The target is a bacterial YdhG-like domain-containing protein.

Target sequence: MDISEQVEAYLVGLPEPKQADLRQVHARMLSDFPDSRLWFTDGTNEEGKVVANPNIGYGVFALTYADGSSREFYRVGMSANSSGISVYVLGLDDKTYLSRTYGAEIGKASVTGYCIKFTRLSAIDADVLHAAMSHGMTIDHTA

Starting nanobody, numbered sequentially rather than by an antibody scheme: QVQLQESGGGLVQAGGSLRLSCAASGNTDDILEMGWYRQAPGKEREFVAAIIPGVGVLYADSVKGRFTISRDNAKNTVYLQMNSLKPEDTAVYYCASDRGSYWGQGTQVTVSS

Predicted starting complex, target first:
Amino acid sequence: MDISEQVEAYLVGLPEPKQADLRQVHARMLSDFPDSRLWFTDGTNEEGKVVANPNIGYGVFALTYADGSSREFYRVGMSANSSGISVYVLGLDDKTYLSRTYGAEIGKASVTGYCIKFTRLSAIDADVLHAAMSHGMTIDHTA
Amino acid sequence: QVQLQESGGGLVQAGGSLRLSCAASGNTDDILEMGWYRQAPGKEREFVAAIIPGVGVLYADSVKGRFTISRDNAKNTVYLQMNSLKPEDTAVYYCASDRGSYWGQGTQVTVSS
């Protein structure tokens, strides 16, 4: 099953209104970043055990570890869980960037160093969310 | 600041198991990622495993299928379950936050043949 089919199967399984909220955010990302890499992780390890929530991933960068090794990973992730919707902006050097830049304008969300979490898209400013995700898609990770 | 303290190291026969723990204290709300590295005598420190809460887990190829990283959400503690241990796993194992922003002191793991 290709990545787009895996994402659709994931979305179809979500309860409303969460499904509609994720579909709206997802469609906007595809529209504005049509050439970027799409990922889906089902949250299982190699043994098939669930170790994280499923994530839709957008973009690609080299995630580098302290020994100099690296691997490709997605720049921006989105996941539904029992408490809401989480958007992850990975690769930020400044752990205060999201809250300083978007926290006052985004609406009813919890904003941490790499995560924006909300219960409903209607409770937040969707344009501010998209600006945060777009920032994650465009960060220069080479420095 | 963040302080990291490893525990659970020791001597084990090849094929055996150990569970390492890393307790984080201090300003732990700033921690994005927790990970494990190891350093064998005469070698450079190498990545073993990492966990990014909510996102996933990552492993070095040499430990996939044998090691499992996990996190206790309530206690800011990360674990490394090491199964099917081999002599080449002998090393000092270090806990690190945010890909090396903070390091623990290390715990020795020795796997005898």

All structures and effects on binding described here come from computation, not measurement.

What happens when the binder takes the replacement I52F, in CDR2? The mutant underperforms in silico. Isoleucine rests against target Y114, whereas phenylalanine leans on target L63, and binder D98 stops packing against target K95. CDR1 picks up a few contacts, but these apparently do not make up for the shift.

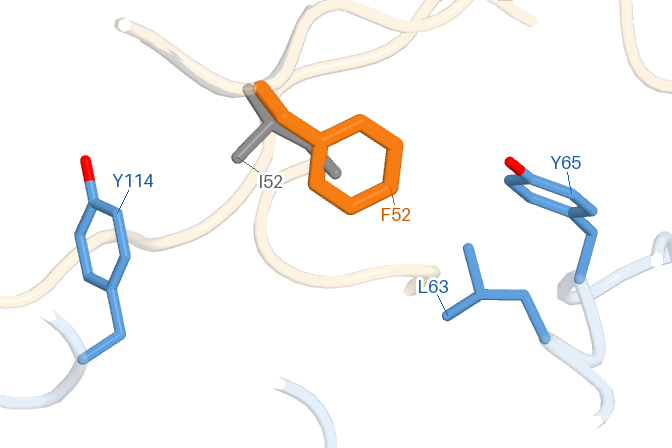
Binder replacement I52F beside target L63, Y65 and Y114, with the old side chain gray, the new one orange and target residues blue. Throughout, dashed lines are the polar contacts of just the one model drawn; the description keeps to bonds found in a majority of the models.

How does D30L, in CDR1, compare with the starting design? Predicted affinity holds about level, so the parent sequence stays. The aspartate forms a backbone hydrogen bond with target K95, while leucine lies against that lysine instead. One modest contact seems to substitute for another.

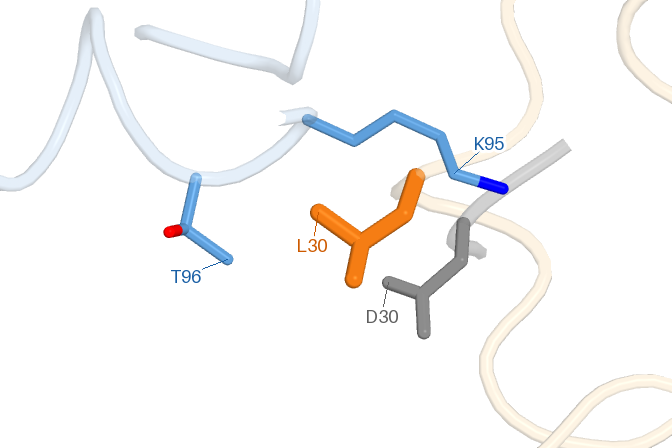
D30L with target K95 and T96.

What does G56N do in CDR2? It is predicted to be very harmful. The glycine only grazes target A52, and the mutant cannot be placed on the target with confidence, so its contacts are unknown. Glycine allows backbone angles that other residues find costly, which may matter in this loop.

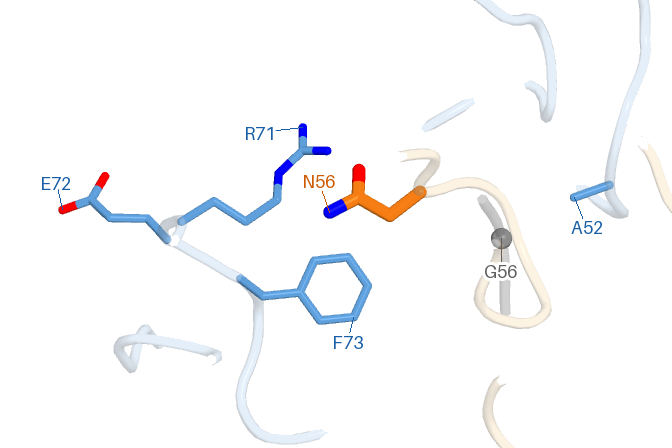
G56N with target A52, R71, E72 and F73.

And G56I, at the same position? Predicted affinity falls, though less steeply. Isoleucine reaches target F73, and binder K64 gains a salt bridge to target E46, so the contacts alone do not explain the decline. With a polar and a hydrophobic side chain both losing to glycine, loop shape is a plausible cause.

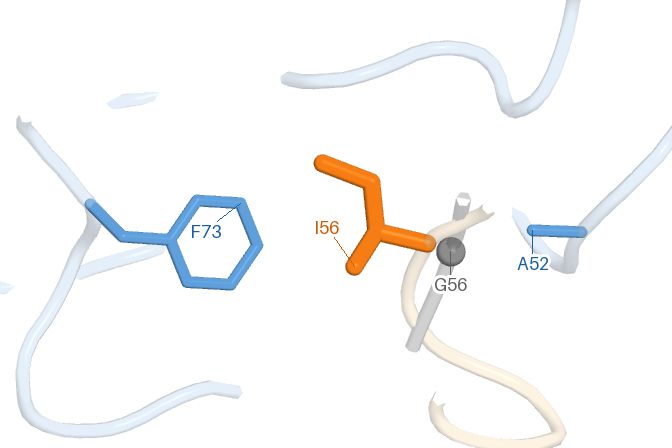
G56I with target A52 and F73.

Does L58M, further along CDR2, make a difference? It is predicted to be harmless but brings no gain, and leucine stays. Leucine touches target Y65, R71 and F73, of which methionine retains only R71. Binder A50 also loses contact with target Y65, while a salt bridge between binder K64 and target E46 may offset these losses.

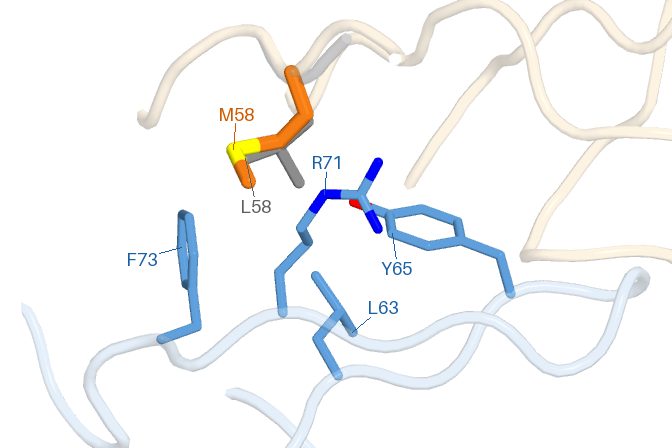
L58M with target L63, Y65, R71 and F73.

What comes of P53W, also in CDR2? This mutant outperforms the starting design in silico and becomes the parent sequence. Proline makes a backbone hydrogen bond with target Y114. Tryptophan only brushes target Y88 and Y114, but binder L32 gains a backbone hydrogen bond to the latter. Since the large ring makes so little contact, the benefit may come from the way the neighboring loops settle without proline.

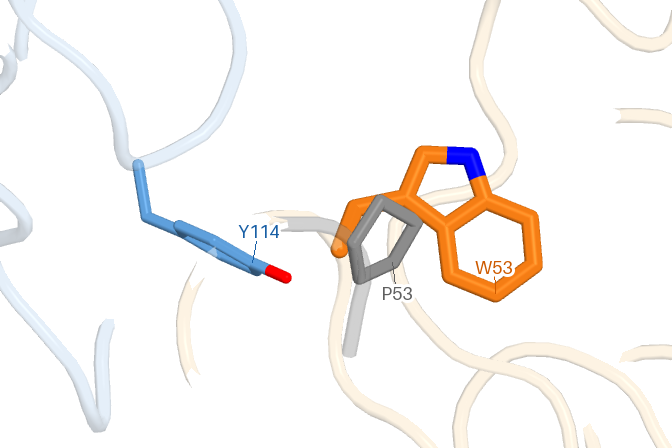
P53W with target Y114.

How does I52F fare now that it sits next to W53? Predicted affinity falls sharply. Phenylalanine again abandons target Y114, this time for target L63 and F73. Binder L32 loses its contact with target K95 and its hydrogen bond to target Y114, and binder E33 loses its bond to target Y65. In both backgrounds, the smaller, branched isoleucine appears to fit better than a ring.

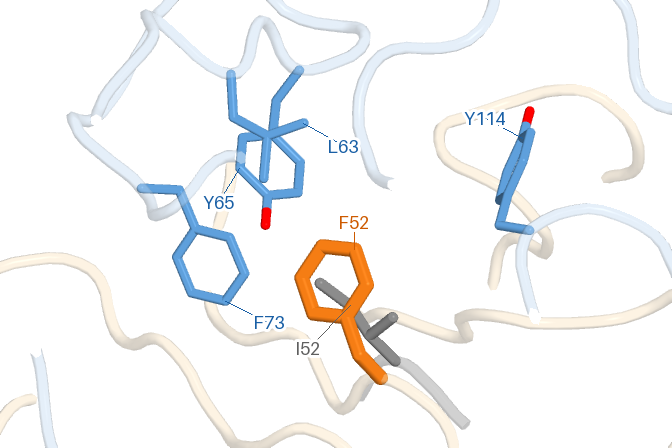
I52F in the W53 background, with target L63, Y65, F73 and Y114.

What is the effect of V55N in CDR2? The mutant underperforms the parent sequence by a wide margin in silico. Valine nestles among target F73, Y74 and Y88. Asparagine instead touches the target's own N55 and hydrogen-bonds to target Y74, while binder L32 loses its hold on target K95, G113 and Y114. The aromatic cluster probably suits a hydrophobic partner, and one new hydrogen bond seems poor compensation.

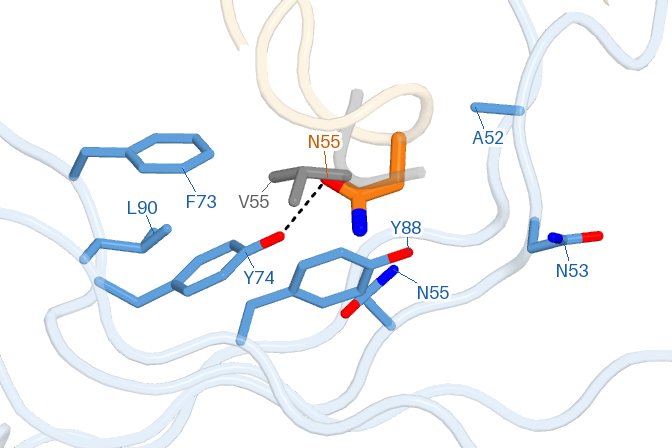
Binder V55N with target residues including N55, F73, Y74 and Y88.

Moving to CDR3, what does R99Y do? This replacement is predicted to be strongly harmful. Arginine lies against target L63 and Y65 and hydrogen-bonds to the backbone of target T64. Tyrosine keeps the packing and adds target Y114, but loses that bond, and binder E33 parts from target Y65. A rigid ring may be unable to match arginine's flexible reach and polar tip, even when it touches more residues.

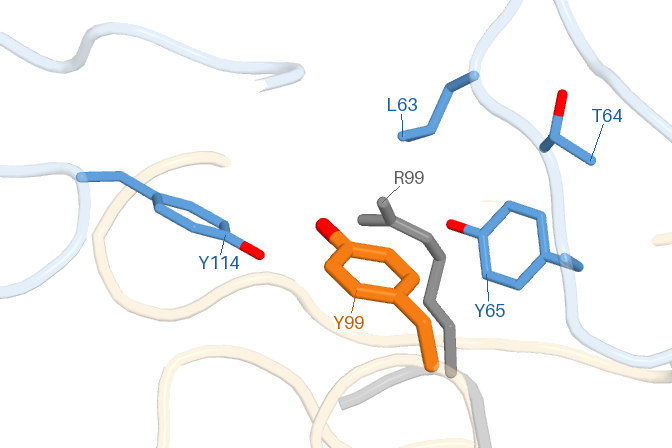
R99Y with target L63, T64, Y65 and Y114.

How does the design respond to Y59R in CDR2? Predicted affinity is essentially unchanged, and the parent sequence is kept. Tyrosine scarcely meets target R71, whereas arginine forms a salt bridge with target E46. Nearby binder residues gain contacts too, but binder E33 loses those with target Y65. A salt bridge on a loop may be worth little if water competes for both charges.

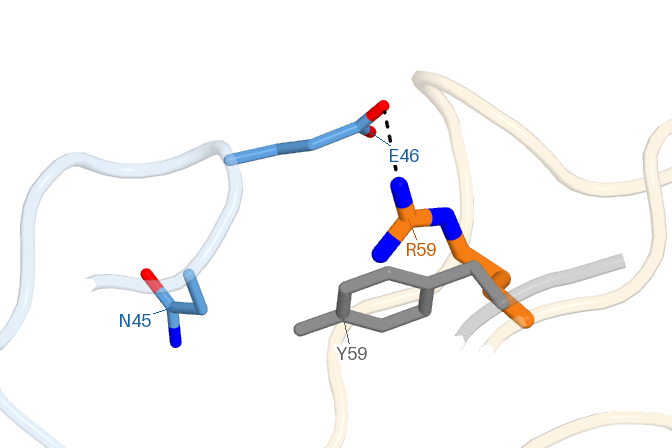
Y59R with target N45 and E46.

What about V57T, in the same loop? The mutant performs on a par with the parent sequence in silico and is not carried forward. Valine rests on target V51, while the similarly shaped but more polar threonine finds no lasting partner. Binder G65 gains a backbone hydrogen bond to target E46. The valine contact therefore looks dispensable.

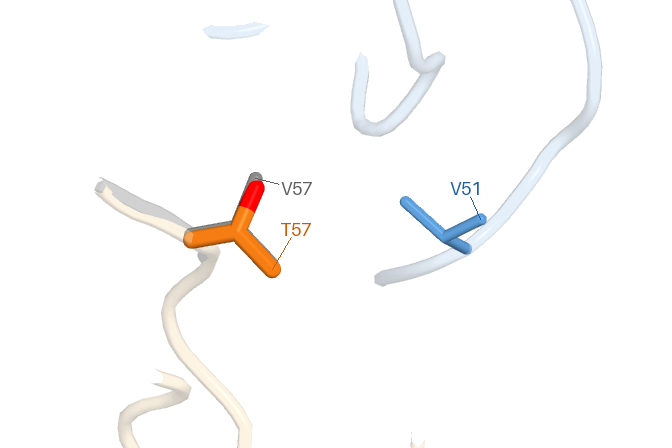
V57T with target V51.

Back in CDR3, where does R99G lead? To a steep fall in predicted affinity. Glycine has no side chain to reproduce arginine's contacts with target L63, T64 and Y65, and the modelled complex is too uncertain to interpret. Together with R99Y, this suggests that arginine supplies something neither a ring nor bare backbone can.

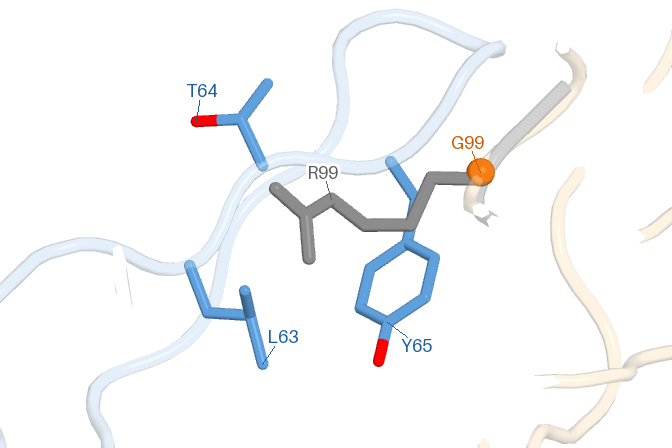
R99G laid onto the parent sequence's pose, with target L63, T64 and Y65.

What does L58F bring to CDR2? It is predicted to be helpful and joins W53 in the parent sequence. Phenylalanine keeps leucine's contacts with target R71 and F73 but lets go of target Y65, as do binder E33 and A50. A flat ring can lie against both an arginine and another aromatic, which may be why it improves on leucine where methionine does not. Here, closeness of fit seems to count for more than the number of neighbors.

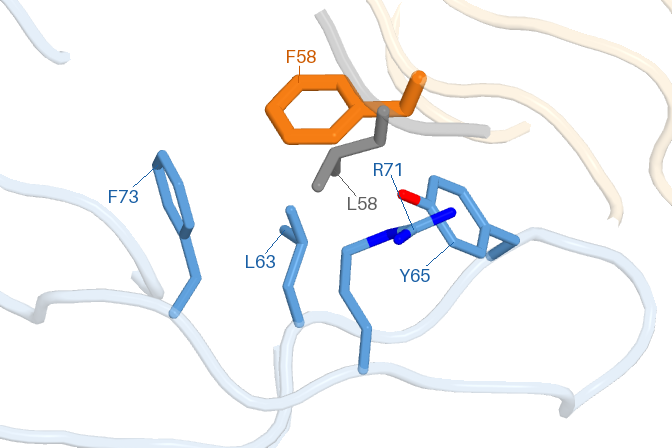
L58F with target L63, Y65, R71 and F73.

How does L32N play out in CDR1? Predicted affinity rises, and the mutant becomes the parent sequence. Leucine touches target K95, G113 and Y114, with a backbone hydrogen bond to Y114. Asparagine concentrates on target Y114, packing against it and hydrogen-bonding to its backbone. Binder D30 gains a bond to the backbone of target G113, binder R99 gains contact with target Y65, and binder K64 moves away from the like charge of target R71, although binder W53 loses a backbone bond to target Y114. The available backbone of this target loop seems to favor a small polar partner.

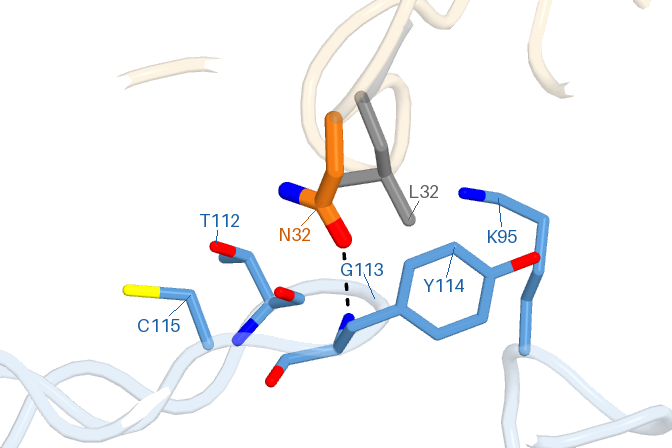
L32N with target K95, T112, G113, Y114 and C115.

With N32 in place, what does D30L do? It is again predicted to be neutral, and aspartate stays. Aspartate now hydrogen-bonds with both target K95 and G113, while leucine makes only glancing contact with K95. Binder N32 also loses its bond to target Y114. The contacts do not explain why these losses cost so little.

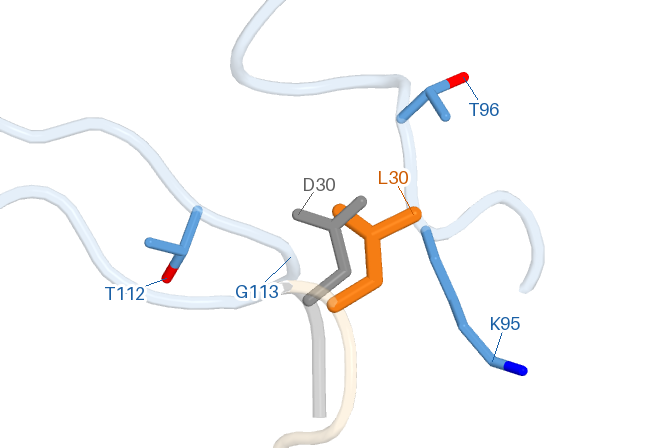
D30L in the N32 background, with target K95, T96, T112 and G113.

What follows from A50R, at the start of CDR2? The mutant underperforms badly in silico. Alanine hardly reaches target Y65, but the new arginine settles on target L63 and Y65, where binder R99 sits in the parent sequence. R99 shifts toward target L90, L92 and Y114, and binder D30 loses its bond to target G113. The two long, positive side chains probably compete for one site.

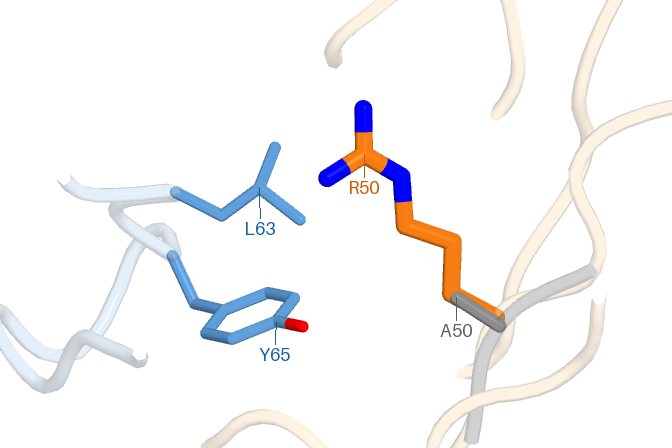
A50R with target L63 and Y65.

The best design overall carries L32N, P53W and L58F. It far outperforms the starting nanobody in silico, and its interface is predicted with confidence.

Final sequence: QVQLQESGGGLVQAGGSLRLSCAASGNTDDINEMGWYRQAPGKEREFVAAIIWGVGVFYADSVKGRFTISRDNAKNTVYLQMNSLKPEDTAVYYCASDRGSYWGQGTQVTVSS

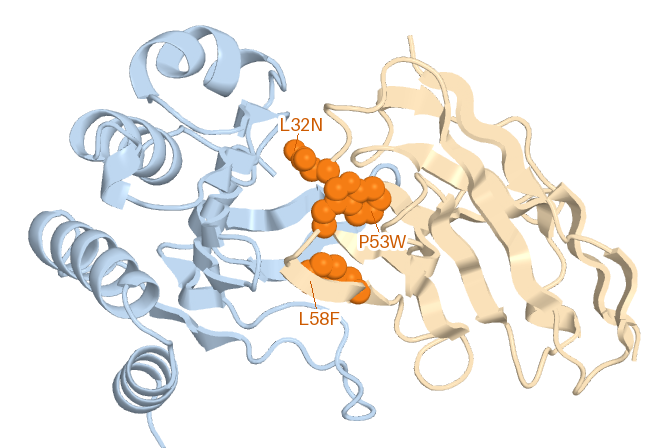
The final complex, with the target pale blue, the binder pale orange and side chains that differ from the start shown as orange spheres.

The predictions favor a binder that covers this target's aromatic patches with well-fitted side chains. That means a small hydrophobe at binder position 55 against target F73 and Y88, phenylalanine at 58 against target R71 and F73, and arginine at 99 across target L63 and Y65. Asparagine is favored over leucine at 32, facing the backbone of target Y114, and tryptophan over proline at 53, perhaps indirectly. Binder framework residues Y37, F47 and W103 meet the target's Y65 to D67 stretch, and binder D98 and K64 form salt bridges with target K95 and E46, though none of these positions is varied here.

Binder positions 30, 57 and 59 tolerate the replacements tried without predicted gain. The models argue against phenylalanine in place of isoleucine at 52, a polar amide at 55, a long, positive side chain in place of alanine at 50, and giving up either G56 or R99.